User: The target is a phosphopantetheine-binding protein from a Caulobacter species: MSAQAMVKQDGGQDSVRRVLALVDAMLARKQRPAAAPDGDLREAGLSSLDTVNLMLAVEGEFDLFLPQDEMTPENFRSAEAIARLVERVA

The starting nanobody is: QVQLQESGGGLVQPGGSLRLSCAASGFTSDKGSYRWYRQAPGEEREFVAFIVDFIGYTNYADSVKGRFTISRDNGKNTLYLQMNSLKPEDTAVYFCVARWSPGGQSWGQGTQVTVSS

The predicted pose of the binder on its target:
Amino acid sequence: MSAQAMVKQDGGQDSVRRVLALVDAMLARKQRPAAAPDGDLREAGLSSLDTVNLMLAVEGEFDLFLPQDEMTPENFRSAEAIARLVERVA
Amino acid sequence: QVQLQESGGGLVQPGGSLRLSCAASGFTSDKGSYRWYRQAPGEEREFVAFIVDFIGYTNYADSVKGRFTISRDNGKNTLYLQMNSLKPEDTAVYFCVARWSPGGQSWGQGTQVTVSS
């Protein structure tokens, strides 16, 4: 067993920062400005397809398999919401 | 059900290279994510590499960064892991995983990689 449990930090600043990096990479591909941590991602310009890809990217970033009932639009409304989800599931 | 089949494993000397393939059959989707795990004897399965091809996102375990490259050929439904500068510590069974939508995933059966003099 390695220290990967220690790498999957709670919904603090590190988790929000890591989620924002994913979000901002997607927004940059769409030529959109960076998102605020609590900003609504659909309003920032992420489509329904982008949101599915973001859900999958979050799993890879945090080495998680999110439960199906947690992969909801509400849990993926903002980077902060995603970070809270990650910490709750981890 | 999506079925995954790994290939390309084998015995290689330290410093050598191998390219693993993971062919998917059955239901497939451009919207999936793909990853490689590995498991050495007596160890827990460990993350190796991850890709969401559509957004160009990749992630790697620190132990393989700069040596391994994950990629996908969407036209052939095939996931690859290029492994360079192989070390004895890379000896393991390598598994691919496809996650084609929320709630759905498939695991391959694994392919053995042995790095030894």

Where do they meet?

Reply: Every structure and outcome here comes from computation, not experiment. Numbering is sequential along each chain rather than following an antibody scheme.

The binder's CDR2 lies against target helices bearing L22, M26, L56 and E61. Binder R35 and R99 face an acidic stretch including target E59 and D63, while several framework and CDR3 side chains surround target F65. This design is our first baseline.

User: The first candidate combines R35→W in CDR1, F50→K in CDR2 and G103→L in CDR3. What happens?

Reply: Predicted affinity is about unchanged, so the baseline stays. Tryptophan gives up arginine's salt bridges to target E59 and D63, while K50 trades packing on target A57 and G60 for a salt bridge to E61. The pose shifts, and new hydrogen bonds to target N53 and R29 may help offset the losses.

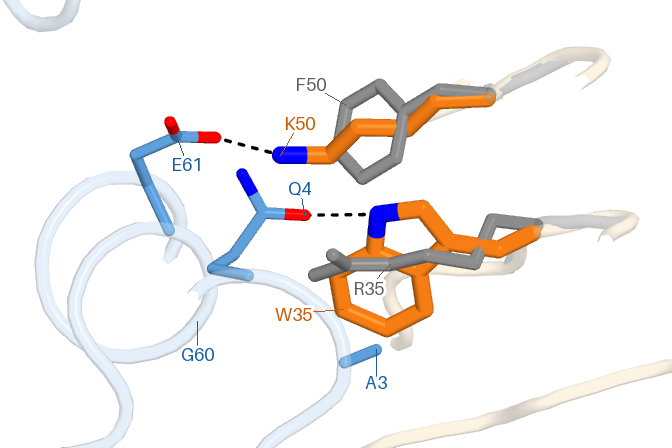
R35→W and F50→K near target G60 and E61, with the old binder laid onto the new pose (old side chains gray, new orange, target blue). In every panel, a dashed line is a polar contact in that particular model; the discussion ignores those that don't recur across predictions.

User: What about R35→S, F50→Y and G103→P?

Reply: The predicted effect is negative. Serine is probably too short to reproduce R35's salt bridges, and proline may constrain CDR3, but no reliable pose emerges to check either idea.

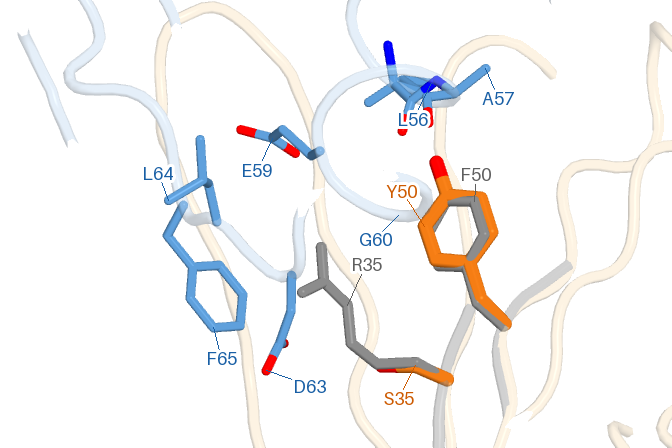
F50→Y and R35→S near target E59, G60 and D63, with the variant laid onto the earlier pose.

User: And Y57→D alone, in CDR2?

Reply: Predicted affinity falls sharply. The tyrosine rests against target L22 and E61 and hydrogen-bonds to E61. The candidate's placement is uncertain, but losing both ring and hydroxyl is a likely cause, perhaps compounded by putting a negative charge beside a glutamate.

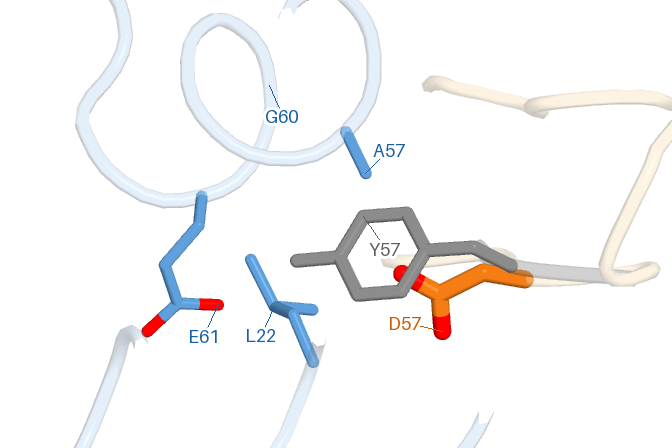
Y57→D with target L22, A57, G60 and E61.

User: How does G32→T in CDR1 fare?

Reply: The predicted effect is neutral, and the replacement is not kept. Glycine and threonine both merely graze target L56, so the added side chain appears to find little to do.

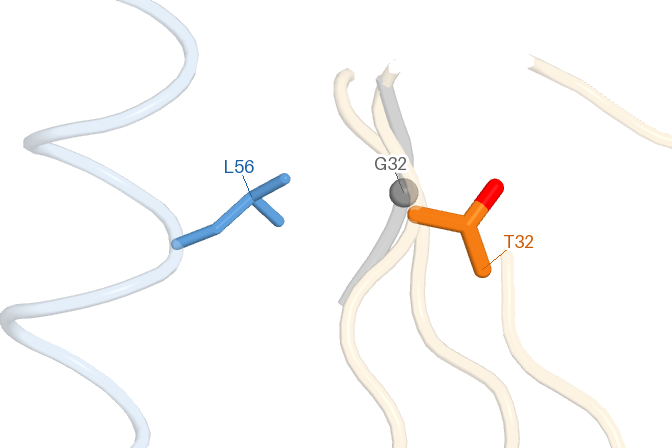
G32→T beside target L56.

User: Next is Y57→K, with R99→G and Q105→Y in CDR3.

Reply: Predicted affinity falls, with no dependable pose. Besides removing Y57, this candidate deletes the arginine that pairs with target E59 and hydrogen-bonds to the L66 backbone. It also alters Q105, a neighbor of target F65, so the blame cannot be assigned.

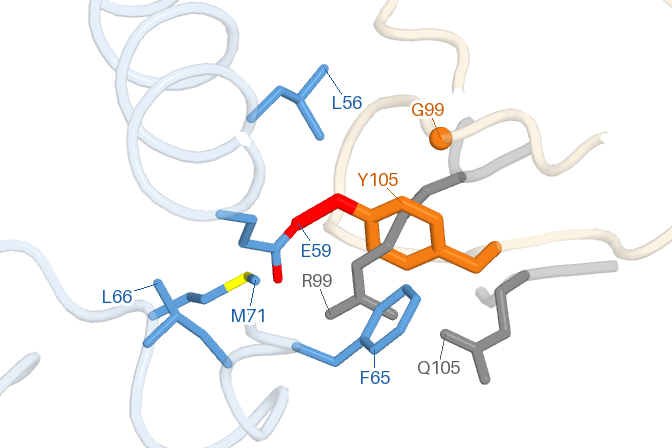
R99→G and Q105→Y with target E59, F65 and L66.

User: What do G32→S, Y57→E and R99→L give?

Reply: A strongly negative predicted effect. The new contacts are unresolved, but adding an acid and removing an arginine plausibly suits target E59 and E61 poorly. Leucine also cannot form R99's salt bridge.

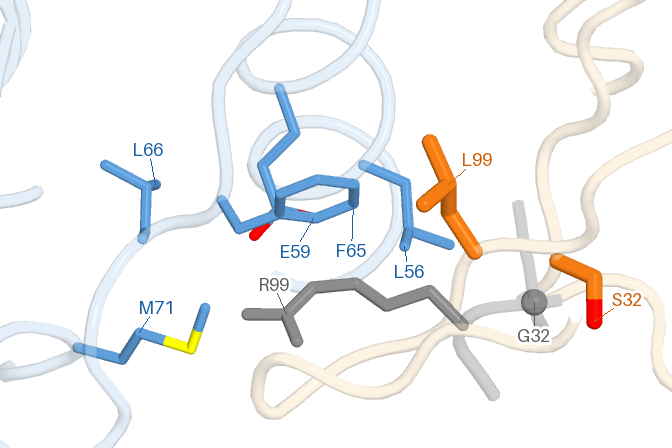
R99→L and G32→S with target L56, E59 and F65.

User: And G32→D and Y57→F, with V97→I in CDR3?

Reply: Predicted affinity falls steeply, and the binder cannot be placed with confidence. Phenylalanine keeps the ring but lacks the hydroxyl for bonding to target E61. That may matter, though so may the new aspartate or the extra bulk where V97 meets target F65.

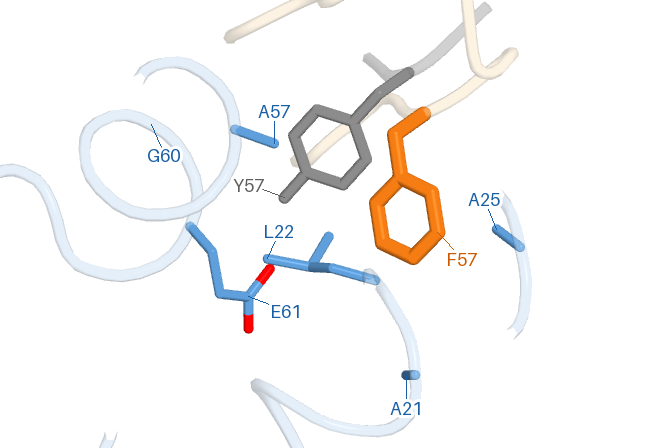
Y57→F with target A21, L22, A25 and E61.

User: What about Y57→S with R99→H and P102→N in CDR3?

Reply: The predicted effect is large and negative. No trustworthy pose results, but serine and histidine probably cannot reach as the originals do toward target E61 and E59. Asparagine also puts a polar group where proline lies against target M71.

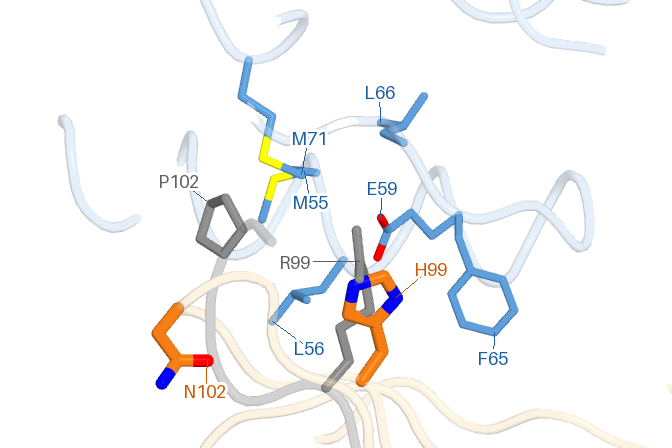
R99→H and P102→N with target E59, F65 and M71.

User: Suppose G32→N comes with F50→P and I55→R in CDR2.

Reply: Predicted affinity falls a long way, leaving the pose uncertain. In the baseline, F50 covers target A57 and G60, and I55 meets target M26. Proline may distort its strand, and arginine may fit that nonpolar contact badly.

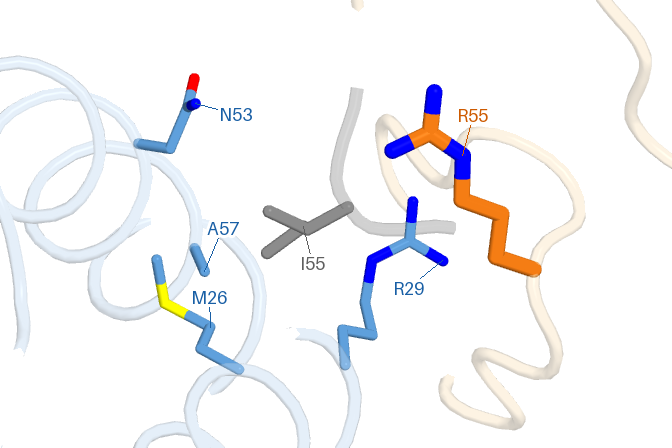
I55→R near target M26 and R29, with the variant laid onto the earlier pose.

User: How about S33→K and R35→Y in CDR1, plus Q105→M?

Reply: This has a strongly negative predicted effect. A long, charged lysine replaces the small serine against target L56, and tyrosine removes R35's charge. Crowding and lost salt bridges are plausible causes, though there is no firm structure to show them.

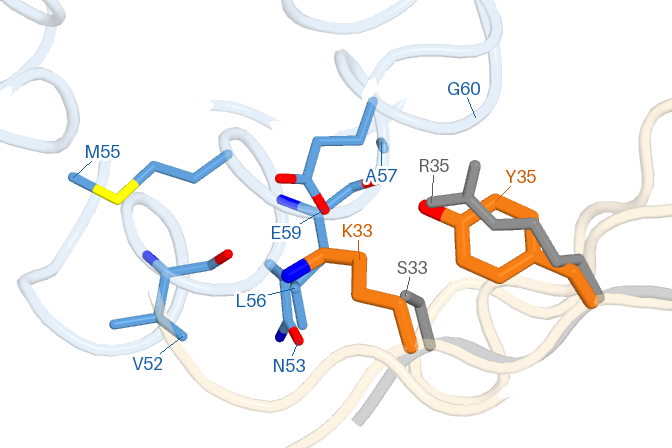
S33→K and R35→Y near target L56 and E59, with the variant laid onto the earlier pose.

User: And R35→Y, F50→W and Y57→V?

Reply: Predicted affinity falls heavily. The side chains bonding to target E59, D63 and E61 from binder positions 35 and 57 are both lost, while a larger ring must fit near target G60. The resulting arrangement is unclear.

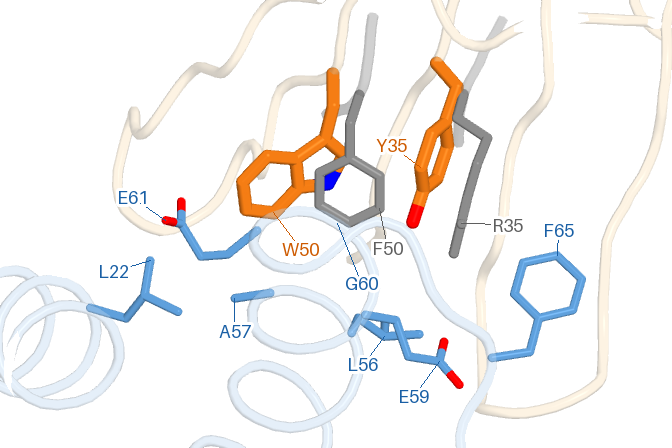
F50→W and R35→Y with target A57, E59, G60 and E61.

User: What follows from K31→R and S33→T in CDR1, with S101→A in CDR3?

Reply: Predicted affinity rises greatly, and this candidate becomes the baseline. Where K31 only brushes target L49, R31 lies against target N53. T33 keeps the contact with target L56 with an added methyl group, and A101 just reaches that leucine, whereas S101 has no steady partner.

The pose also shifts. Binder R35 leaves its salt bridges and the target L64 backbone to hydrogen-bond with the backbone of target G60 and E61. The gain may come from this reseating, and no single replacement can take the credit.

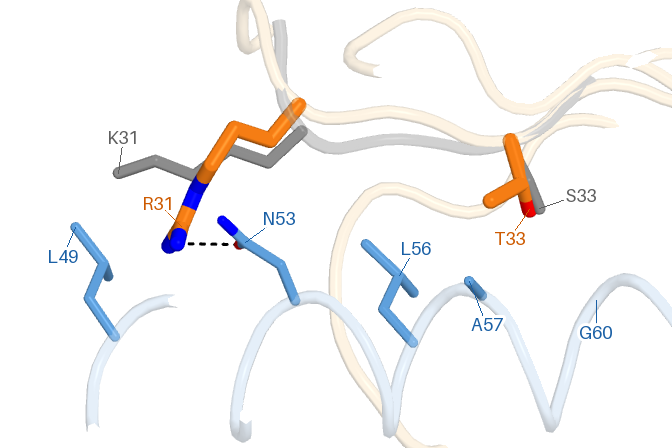
S33→T and K31→R near target N53 and L56, with the old binder laid onto the new pose.

User: From there, what do F54→L, Y57→R and N59→G in CDR2 do?

Reply: The predicted effect is strongly negative. L54 keeps its backbone hydrogen bond to target R29 but loses target L56. R57 forms a salt bridge with target E61 yet no longer meets A21, and G59 drops asparagine's hydrogen bond to that glutamate. Charge pairing apparently cannot make up for the combined losses.

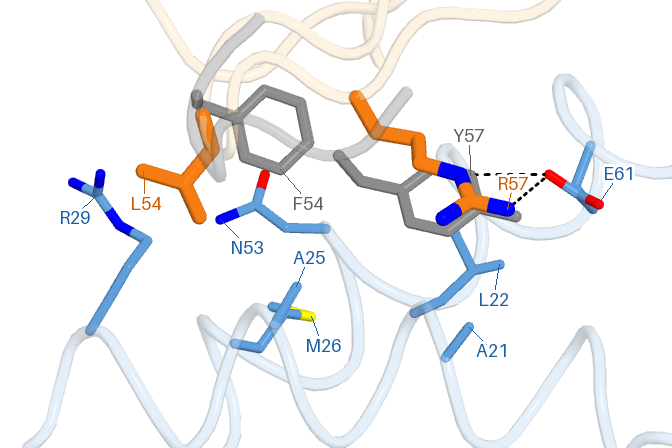
Y57→R and F54→L with target A21, L22, R29 and E61.

User: Next, Y57→N with G103→A and G104→Y in CDR3?

Reply: Predicted affinity falls sharply, without a settled pose. Asparagine is unlikely to span target A21, L22 and E61 as tyrosine does. Replacing both glycines may also disturb the loop where the binder's backbone bonds to target E59.

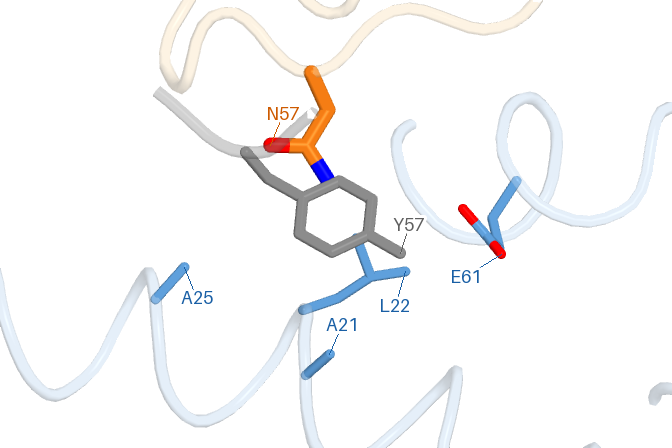
Y57→N with target A21, L22, A25 and E61.

User: And G104→T by itself?

Reply: Predicted affinity rises, so T104 joins the baseline. Like glycine, it only skims target F65. The gains lie elsewhere: binder R99 forms a salt bridge with target E59, P102 meets target V52, and I55 reaches target L22. Threonine may act by restricting a flexible loop to a useful shape.

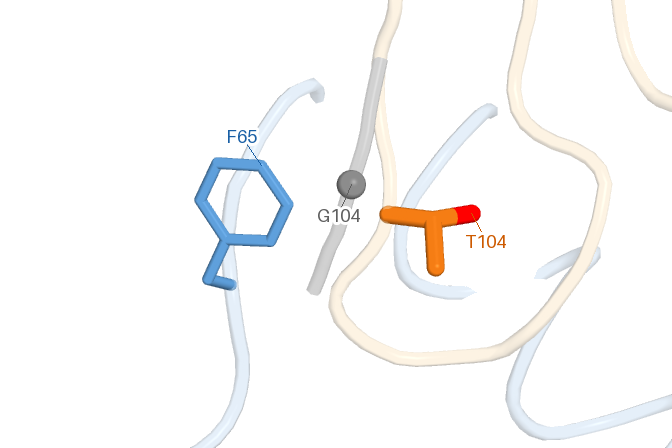
G104→T beside target F65.

User: What does the neighboring replacement G103→R do?

Reply: Predicted affinity holds about level, and the baseline stays. Arginine retains the backbone hydrogen bond to target E59, adds one to the target's L66 backbone, and lies along Q68 and M71. Binder I55 loses target L22, however. Extra contacts need not add up to a net gain.

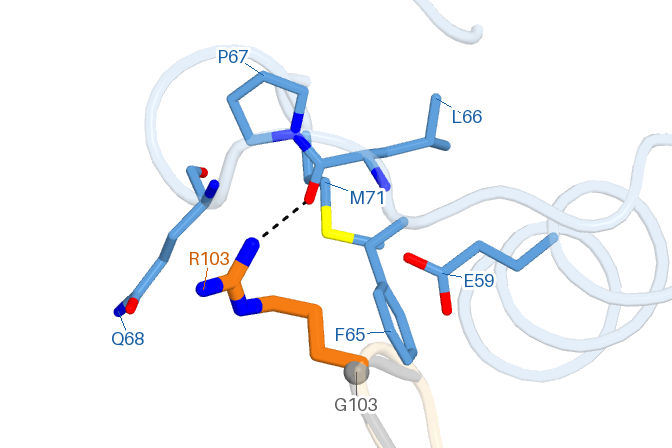
G103→R with target E59, L66, Q68 and M71.

User: How do F54→Y, I55→T and G103→S compare?

Reply: The predicted effect is neutral, so none is kept. Y54 gains packing against target M26 and R29 but leaves L56, while the smaller T55 loses target L22. S103 preserves the backbone bond to target E59. Elsewhere, R31 gains target N53 and P102 loses target M55, so the exchanges seem to cancel.

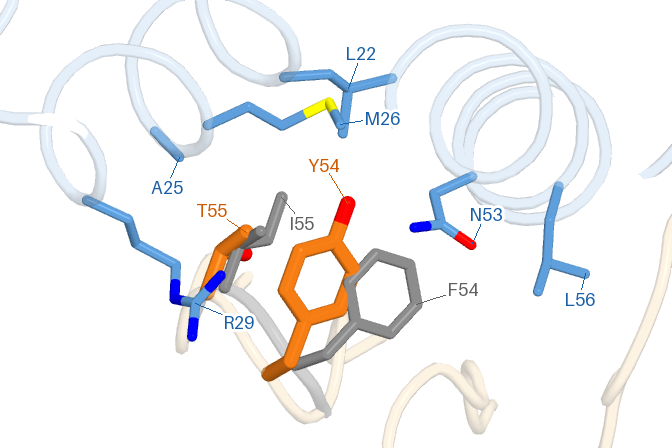
I55→T and F54→Y with target L22, M26, R29 and L56.

User: What about G32→I in CDR1, D53→S in CDR2 and G103→R together?

Reply: The predicted effect is positive, and all three enter the baseline. R103 again reaches target L66, Q68 and M71, while some packing on target L22, L56 and F65 is lost elsewhere. Neither I32 nor S53 touches the target steadily, so contacts do not explain the advantage over R103 alone. Removing a negative charge might help against this acidic site.

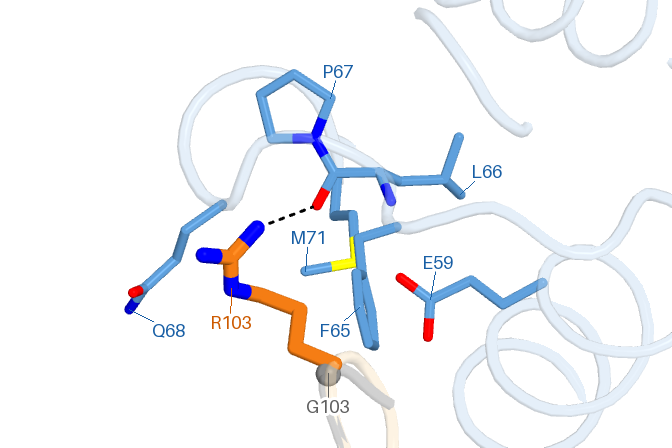
G103→R with target E59, F65, L66, Q68 and M71.

User: And R31→F, R35→W and T104→V?

Reply: Predicted affinity falls steeply. F31 adds target L56 to its contact with N53, but W35 loses arginine's hydrogen bonds to the backbone of target G60 and E61, and V104 has no steady partner. The pose shifts, costing binder Y37 and F54 packing contacts. Losing R35 is a plausible cause, though the same replacement appears in a neutral candidate alongside K50, so context seems to matter.

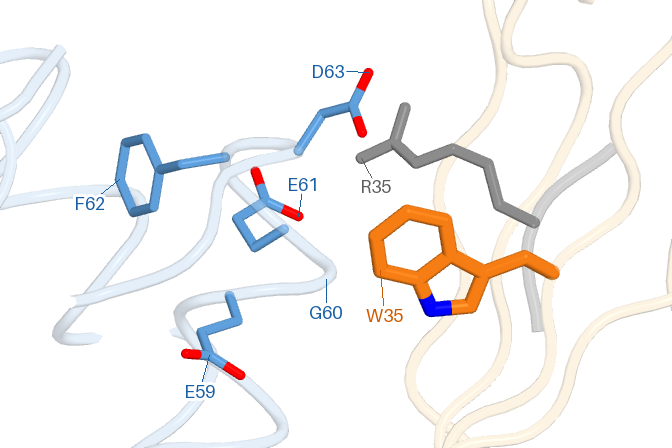
R35→W with target G60, E61 and D63.

User: Which design comes out best overall?

Reply: The current baseline, carrying K31→R, G32→I, S33→T, D53→S, S101→A, G103→R and G104→T. Its predicted affinity is far above the starting design's, and its interface is modelled with confidence.

Its sequence is: QVQLQESGGGLVQPGGSLRLSCAASGFTSDRITYRWYRQAPGEEREFVAFIVSFIGYTNYADSVKGRFTISRDNGKNTLYLQMNSLKPEDTAVYFCVARWAPRTQSWGQGTQVTVSS

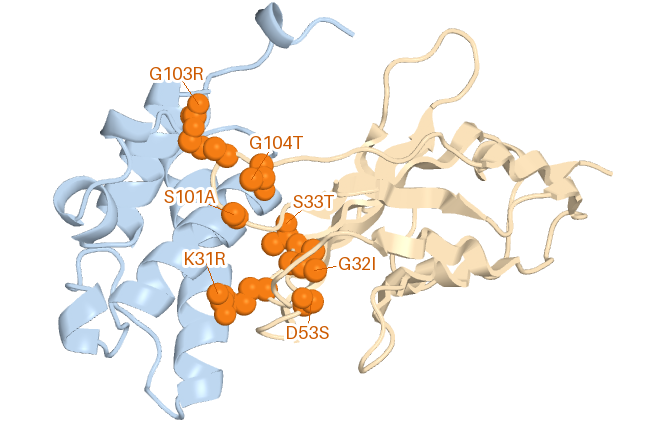
The final complex, with the target pale blue, the binder pale orange and side chains that differ from the start as orange spheres.

User: So what does this target want from a binder?

Reply: The predictions favor arginines along the target's acidic stretch and exposed backbone. Binder R35 bonds to the backbone of target G60 and E61, and R99 pairs with target E59 and D63. R103 extends toward target M71, although it is neutral alone. Tyrosine is favored at binder 57, apparently because it combines packing on target A21 and L22 with a hydrogen bond to E61. Binder N59 and Y37 add hydrogen bonds to target E61 and D63, respectively.

Around these, the favored design uses aromatic or nonpolar side chains at binder 50, 52, 54, 55 and 102 to cover the target's helices and M71, with Q105 against target F65. The predictions also favor binder R31, T33 and A101 as a set, threonine at 104, and I32 and S53 together with R103.

They argue against replacing Y57, since every candidate that does so loses predicted affinity, though only aspartate is examined alone. They also disfavor most combinations that remove R35 or R99, and those that add acidic residues near this already acidic site.